Interviewer: The target is an ankyrin repeat domain-containing protein from the Terrabacteria group, possibly a single domain of it: MVTAAFWQACHGGQQRTAEYLLDKGADVDWIGYGSQTALDIARRSNADELVEWLRDRGARSSDEVQGN

The starting binder is an antibody Fv, numbered sequentially along each chain: VH: EVQLVESGGDLVKPGGSLKLSCAASRFTFSKYQMSWVRQTPDKRLEWVATILYDGSETYYPDSVKGRFTISRDNAKNTLYLQMSSLRSEDTAMYYCARTWSTRLDYWGQGTSVTVSS VL: DVVMTQTPLSLPVSLGDQASISCRSSQSRDDSDGYSDLHWYLQKPGQSPKVLMYKVSNRASGVSDRFSGSGSGTDFTLKISRVEAEDLGVYFCSQNWLPPITFGAGTKLELK

Structure prediction before any mutation:
């Protein structure tokens, strides 16, 4: 639930919400709907600051997590 | 090349139940979202169910919600669809499909389900 | 639900012709990055569907550069610059932006 909400916050470009949920223990590399990670989703939202923040926290793309 | 093979399709009466299987090979099944999509006799495609790679979330359209259950056994590389309270409009070819970046990038050959009196 | 409307439903062609298939969605995408989860699938006679194009304009692996996709908002187009026999079959567009995933009714590309 926390992890899915984190992923959804990144889908909406909601960085404050994403920060809160990560502090609550969300899995930053969880592969969400569409076989997409939070990093993949953030890139689609043109949220450059969120993308950089995720990278600073070690977030990976679905390709990186799946070894593609 | 990715391989998906559906089985378990049959002729059943309205109100009946049926469990479909999809055997996956030649890719790391446990890392991919999987879906069931059906093709009705009029050749239209209708999405039926989706399950995330880890089984943590499942999704259904209203037409099957409460009657169909998607599940997976990642140790056996197998996807399932449990169908109950079957209706004539559930008659279709049922495909399992792998999802990559929101697209259904590989589909099986299908298994046929007919619901008729 | 997002309704996907394809036109035409049947497209008779001669080999070598250019072909164009339209897909219109009942709702616009929210995605501000200029692409959407609009995909094209080809079902050849006697086969299951296979992904052809994804996210509007990207060709799936092994798909000829004779295929191109374009569009935004609610209007999307698949073009084949020079039809070959291997291209015959039914083309489906699909959206996967809003649940439920929905498909167009299909466009049958067939010889005159």

Where do they meet?

Designer: The heavy chain covers the target loop from Trp30 to Ser35 and reaches the target's helical Asp63 and Gln66. The light chain gathers around target Arg44, also in a helix. Every structure and binding verdict here is computed, not measured.

Interviewer: Does heavy Leu52→Ile/light Asp37→Gly reduce binding?

Designer: Yes, it reduces predicted binding. In the starting design, heavy Leu52 rests against target Trp30, and light Asp37 forms a salt bridge with target Arg44. The mutant has no reliable pose, but glycine cannot supply that charge, a plausible cost.

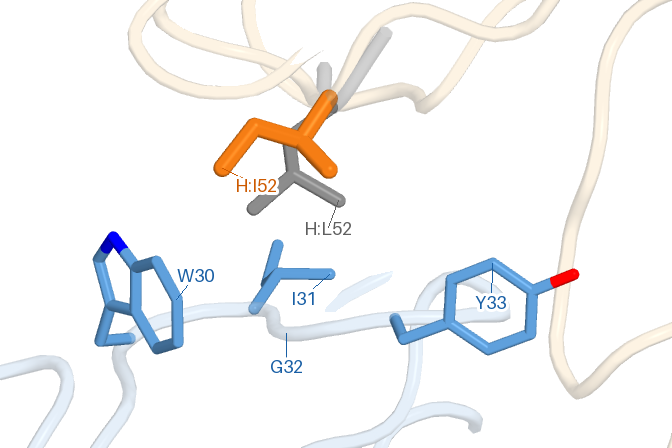
Heavy Leu52→Ile, with the old side chain gray, the new one orange, and target Trp30 to Tyr33 blue. The close-ups each come from a single predicted structure, whose polar contacts are dashed; the description keeps to bonds found in a majority of the models.

Interviewer: Is binding impaired by heavy Thr102→Glu/light Tyr35→Phe?

Designer: Yes, it is predicted to be impaired. Heavy Thr102, in CDR-H3, hydrogen-bonds backbone to backbone with target Gly34, while light Tyr35 has no consistent contact. Glutamate may fit poorly so near the target loop, though the new arrangement is uncertain.

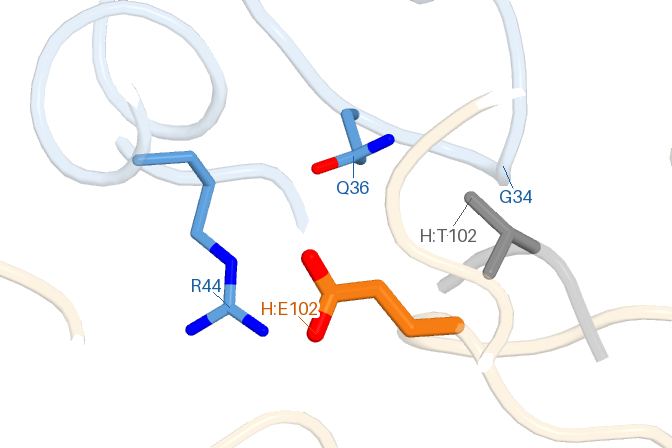
Heavy Thr102→Glu with target Gly34, Gln36 and Arg44.

Interviewer: How does heavy Tyr59→Arg/Thr99→Ser alter recognition?

Designer: Modelled recognition worsens. Heavy Tyr59 lies against target Tyr33, and heavy Thr99 against target Gly34. No clear pose emerges, but losing an aromatic ring and a methyl group could thin that packing.

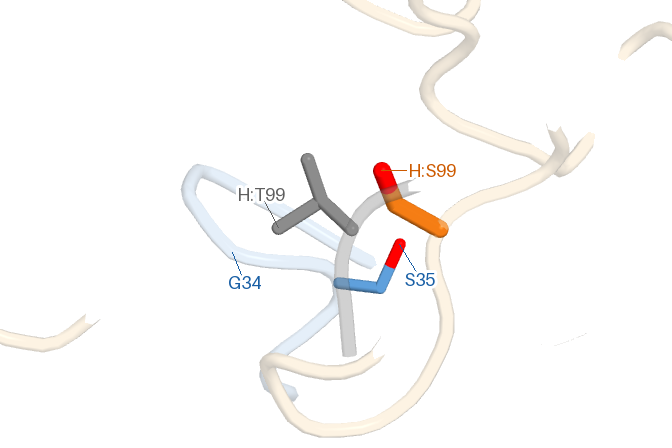
Heavy Thr99→Ser with target Gly34 and Ser35.

Interviewer: Relative to the incumbent, still the starting design, is heavy Tyr53→Ile tighter or looser?

Designer: Looser, by prediction. This CDR-H2 tyrosine covers target Trp30 and Ile31. The mutant cannot be placed confidently, but a short, branched side chain probably covers them less well than a ring.

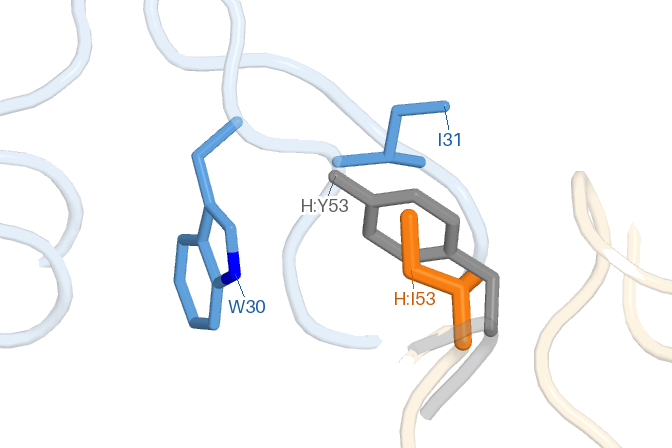
Heavy Tyr53→Ile, laid onto the earlier pose, with target Trp30 and Ile31.

Interviewer: Does heavy Tyr53→Gln/Trp100→Arg reduce binding?

Designer: No, predicted binding roughly holds, and the incumbent stays. Heavy Gln53 trades ring packing for a hydrogen bond to the backbone of target Ile31. Heavy Arg100 gives up tryptophan's packing on target Ser35, Ser62, Asp63 and Gln66, and bonds to the backbone of target Gly67 and Asn68. Heavy Gln33 gains bonds to the target loop while heavy Ser101 loses its own, so gains and losses seem to cancel.

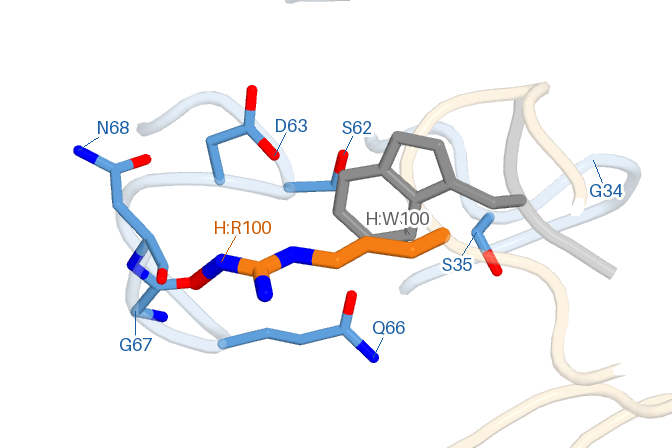
Heavy Trp100→Arg with target Ser35, Asp63 and Gln66 to Asn68.

Interviewer: Is binding impaired by light Asp33→Asn?

Designer: Not at all; predicted binding is enhanced, and this becomes the incumbent. The CDR-L1 aspartate leans on target Arg44, whereas the neutral asparagine has no stable partner. Heavy Tyr32 gains packing and a hydrogen bond with target Gln66, and light Ser32 loses its bond to target Asn46. The local contacts do not explain the gain.

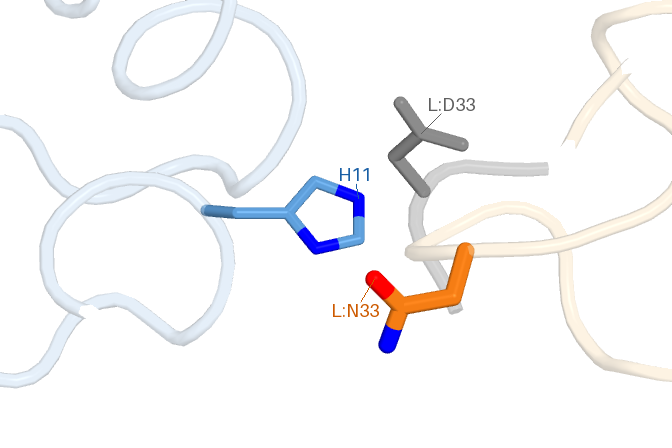
Light Asp33→Asn, with the old binder laid onto the new pose, and target His11.

Interviewer: How does heavy Tyr53→Phe/Tyr59→Phe alter recognition?

Designer: Computed recognition worsens. The rings that meet target Trp30, Ile31 and Tyr33 survive, and only their hydroxyls go. At least one hydroxyl may matter, but without a dependable pose the reason is unclear.

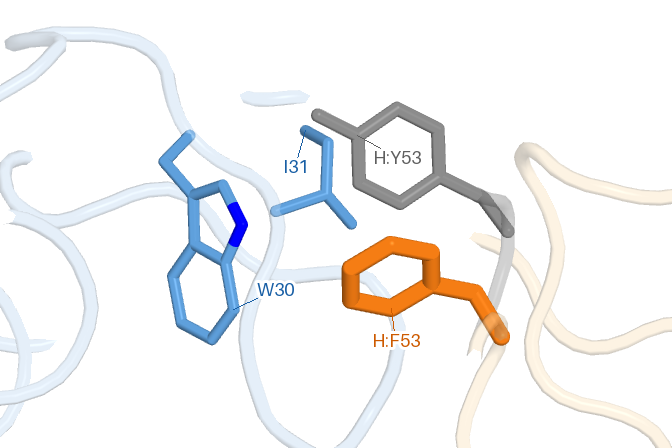
Heavy Tyr53→Phe with target Trp30 and Ile31.

Interviewer: Is light Ile101→Leu tighter or looser than the incumbent?

Designer: It is expected to be looser. This CDR-L3 isoleucine only grazes target Tyr33, and the mutant's placement is uncertain, so the contacts offer little explanation.

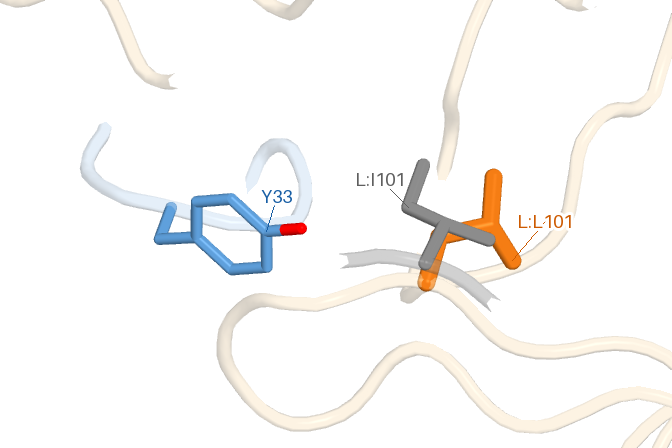
Light Ile101→Leu with target Tyr33.

Interviewer: Does heavy Lys31→Asn/light Asp37→Phe reduce binding?

Designer: Yes, predicted binding falls sharply. Heavy Lys31 holds target Gln66 through packing and a backbone hydrogen bond, which asparagine could in principle keep. Phenylalanine at light 37 replaces a partner of target Arg44 with uncharged bulk. That looks costlier, though no trustworthy pose confirms it.

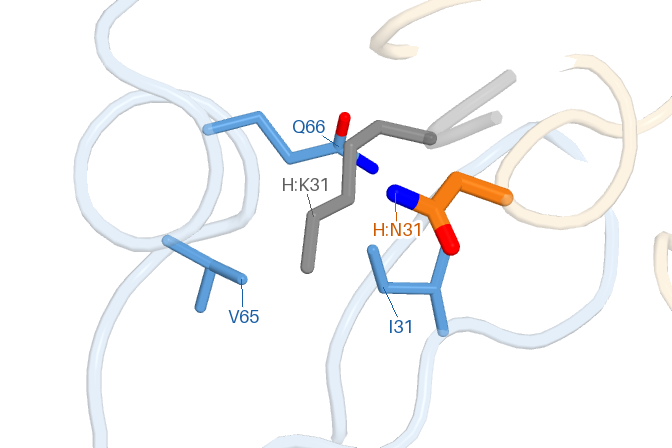
Heavy Lys31→Asn with target Ile31, Val65 and Gln66.

Interviewer: Is binding impaired by heavy Thr102→His/light Ser36→Gln?

Designer: Yes, severely, in the prediction. Heavy Thr102 bonds to the backbone of target Gly34, and light Ser36 brushes target Arg44. Both replacements are larger, so crowding is possible, but the pose is unresolved.

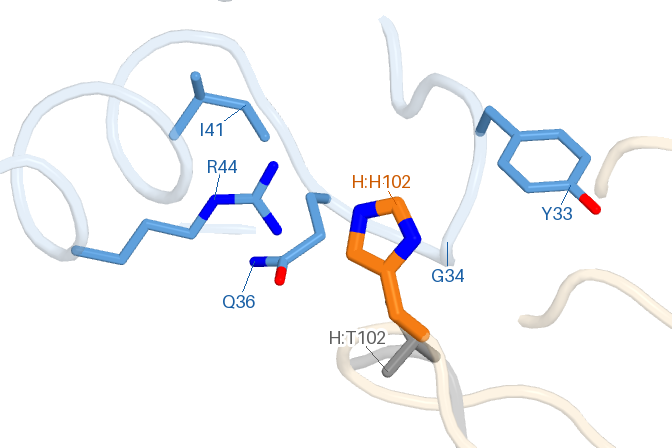
Heavy Thr102→His with target Tyr33, Gly34, Gln36, Ile41 and Arg44.

Interviewer: How does light Asp30→Thr/Asn33→Asp alter recognition?

Designer: Predicted recognition worsens. Neither position has a lasting target contact in the incumbent, and the mutant has no convincing pose. Restoring light Asp33 undoes the earlier gain, which may be enough, though light Thr30 could contribute.

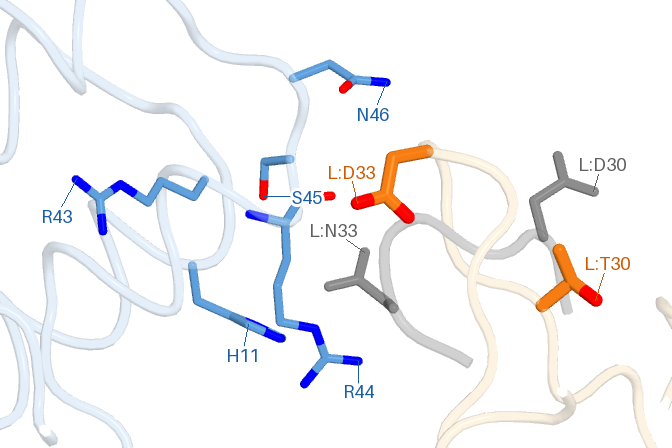
Light Asp30→Thr/Asn33→Asp, laid onto the earlier pose, with target His11 and Arg43 to Asn46.

Interviewer: Is light Asp37→Gln/Lys55→Arg a tighter or a looser binder than the incumbent?

Designer: Much looser, as modelled. Light Asp37 pairs with target Arg44, while light Lys55 puts a like charge nearby. The new geometry is unknown, but removing the acid while keeping a positive neighbour probably makes this patch less welcoming.

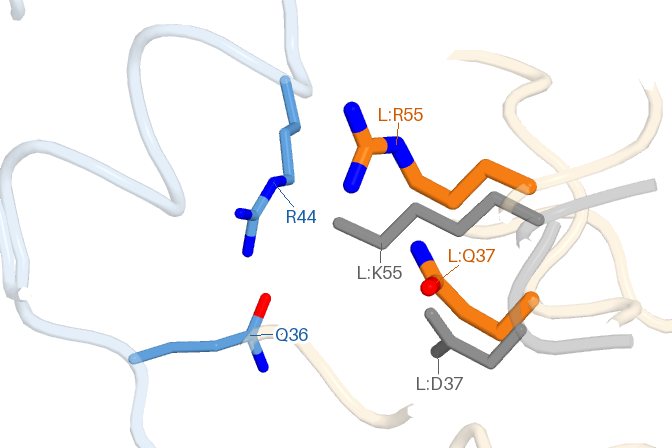
Light Asp37→Gln/Lys55→Arg with target Gln36 and Arg44.

Interviewer: Does heavy Ser56→Pro/Ser101→Arg reduce binding?

Designer: Yes, computed binding drops steeply. Heavy Ser56 skims target Trp30, and heavy Ser101 pairs its backbone with that of target Gly34. Proline might distort CDR-H2, or arginine might crowd CDR-H3; there is no firm pose to decide.

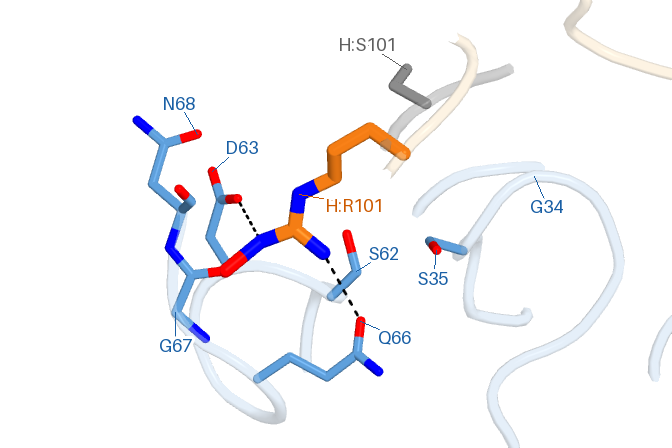
Heavy Ser101→Arg with target Gly34, Ser35, Asp63 and Gln66.

Interviewer: Is binding impaired by heavy Leu52→Tyr/Tyr53→Trp?

Designer: Yes, predicted binding is badly impaired. The incumbent's pair already fits against target Trp30, Ile31 and Tyr33. Enlarging both may overfill the space, although the mutant's position is in doubt.

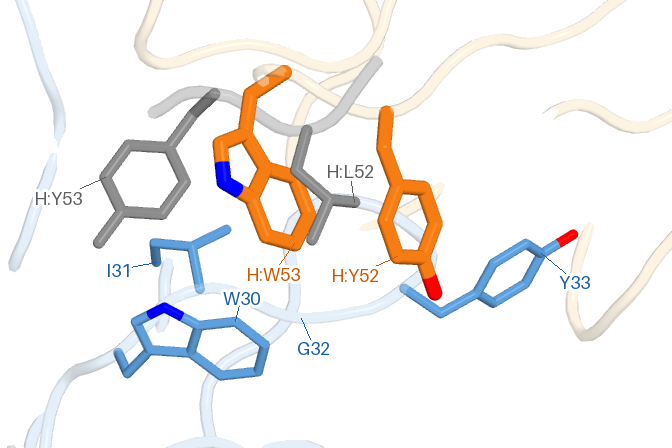
Heavy Leu52→Tyr/Tyr53→Trp with target Trp30 to Tyr33.

Interviewer: How does heavy Tyr53→Leu/light Ser36→Tyr alter recognition?

Designer: Modelled recognition worsens. Heavy Leu53 loses target Trp30 and scarcely reaches target Ile31, while light Tyr36 loses serine's faint touch on target Arg44. The pose shifts: CDR-H3 finds new contacts, but heavy Lys31 and Tyr32 lose their hydrogen bonds to target Gln66. As with isoleucine, an aliphatic side chain seems a poor substitute at heavy 53.

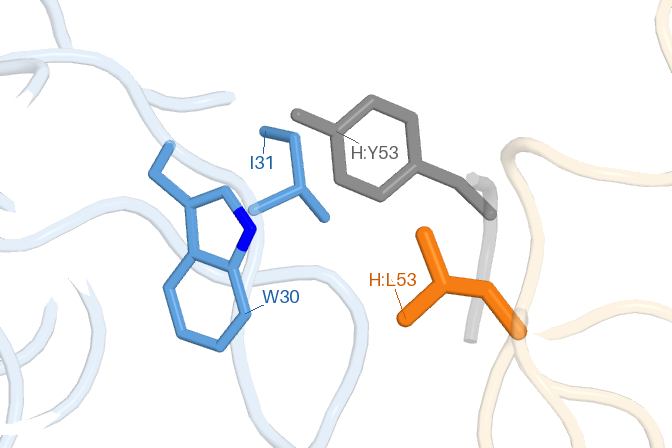
Heavy Tyr53→Leu with target Trp30 and Ile31.

Interviewer: Against the incumbent, is heavy Gln33→Glu/Glu57→Tyr tighter or looser?

Designer: Tighter, by prediction, and both mutations join light Asn33 in the incumbent. Heavy Glu57 hardly reaches target Ala4, whereas tyrosine settles against target Ala4 and Trp30, a nonpolar surface suited to a ring. Heavy Glu33 keeps glutamine's hydrogen bonds to target Gly34 and Ser35, and its packing moves from target Tyr33 to Gly34. The added aromatic packing is a plausible cause, but neither mutation appears alone.

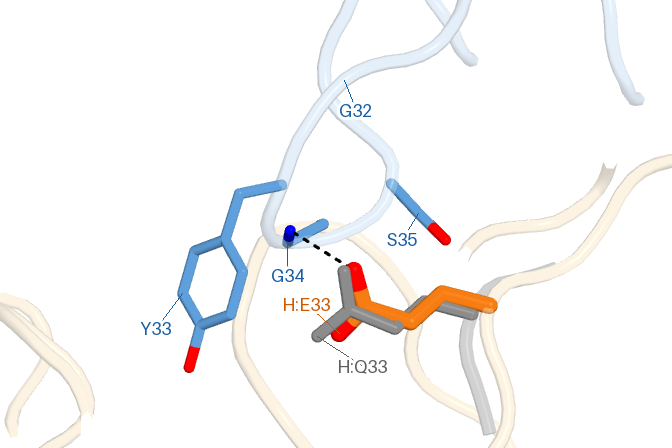
Heavy Gln33→Glu with target Gly32 to Ser35.

Interviewer: Does heavy Trp100→Arg/light Ser32→Pro reduce binding?

Designer: No, it greatly increases predicted binding, and both mutations are kept. In the incumbent, heavy Trp100 touches and hydrogen-bonds to target Asp63; arginine makes a salt bridge there and lies against target Asn68. Light Pro32 gives up serine's hydrogen bonds to target Arg44 and Asn46 but stays against target Ser45. Charge pairing and a stiffer CDR-L1 may both help. Heavy Arg100 alongside Gln53 only ties, so arginine cannot take sole credit.

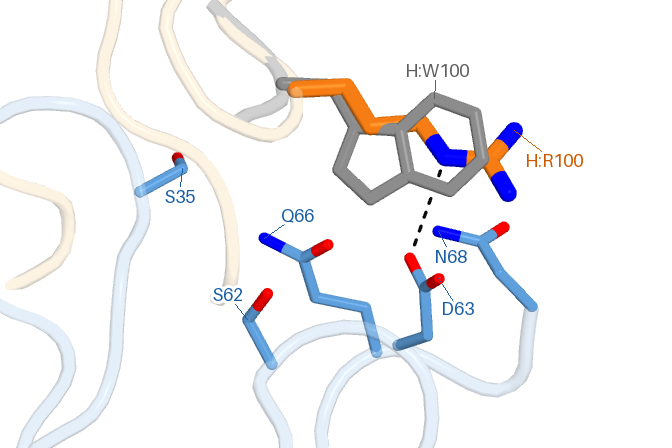
Heavy Trp100→Arg with target Ser35, Ser62, Asp63, Gln66 and Asn68.

Interviewer: Which design is best overall?

Designer: The one carrying heavy Gln33→Glu/Glu57→Tyr/Trp100→Arg and light Ser32→Pro/Asp33→Asn. It has a confidently modelled interface and is predicted to bind far better than the start: VH: EVQLVESGGDLVKPGGSLKLSCAASRFTFSKYEMSWVRQTPDKRLEWVATILYDGSYTYYPDSVKGRFTISRDNAKNTLYLQMSSLRSEDTAMYYCARTRSTRLDYWGQGTSVTVSS VL: DVVMTQTPLSLPVSLGDQASISCRSSQSRDDPNGYSDLHWYLQKPGQSPKVLMYKVSNRASGVSDRFSGSGSGTDFTLKISRVEAEDLGVYFCSQNWLPPITFGAGTKLELK

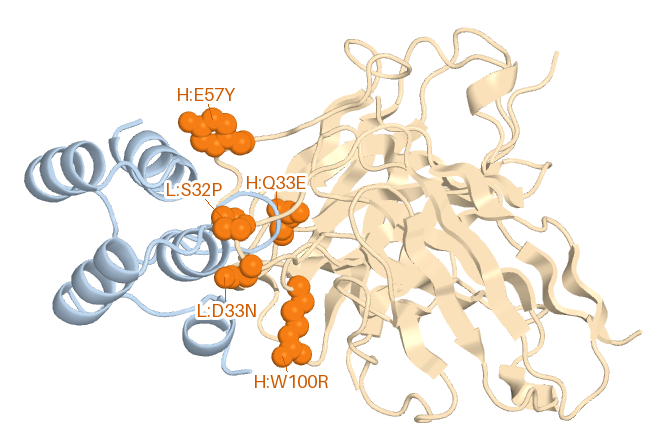
The final complex, with the target pale blue, the binder pale orange, and side chains that differ from the start as orange spheres.

Interviewer: What does this target want from a binder?

Designer: The predictions favor a close grip on target Gly34 and Ser35, through heavy Glu33 and the backbone of compact heavy Thr99, Ser101 and Thr102. Around target Trp30 to Tyr33 they favor leucine at heavy 52 and tyrosines at heavy 53, 57 and 59, with hydrogen bonds from heavy Asp54 and light Asn96. They also favor complementary charges: light Asp31 and Asp37 for target Arg44, and heavy Arg100 for target Asp63. Yet neutral asparagine beats aspartate at light 33, and the best design has proline beside it.

They disfavor removing the acid at light 37, adding bulk at heavy 52, 101 or 102, putting aliphatic side chains at heavy 53, and using leucine at light 101. Most of these lessons come from paired mutations, so each position's share remains an inference.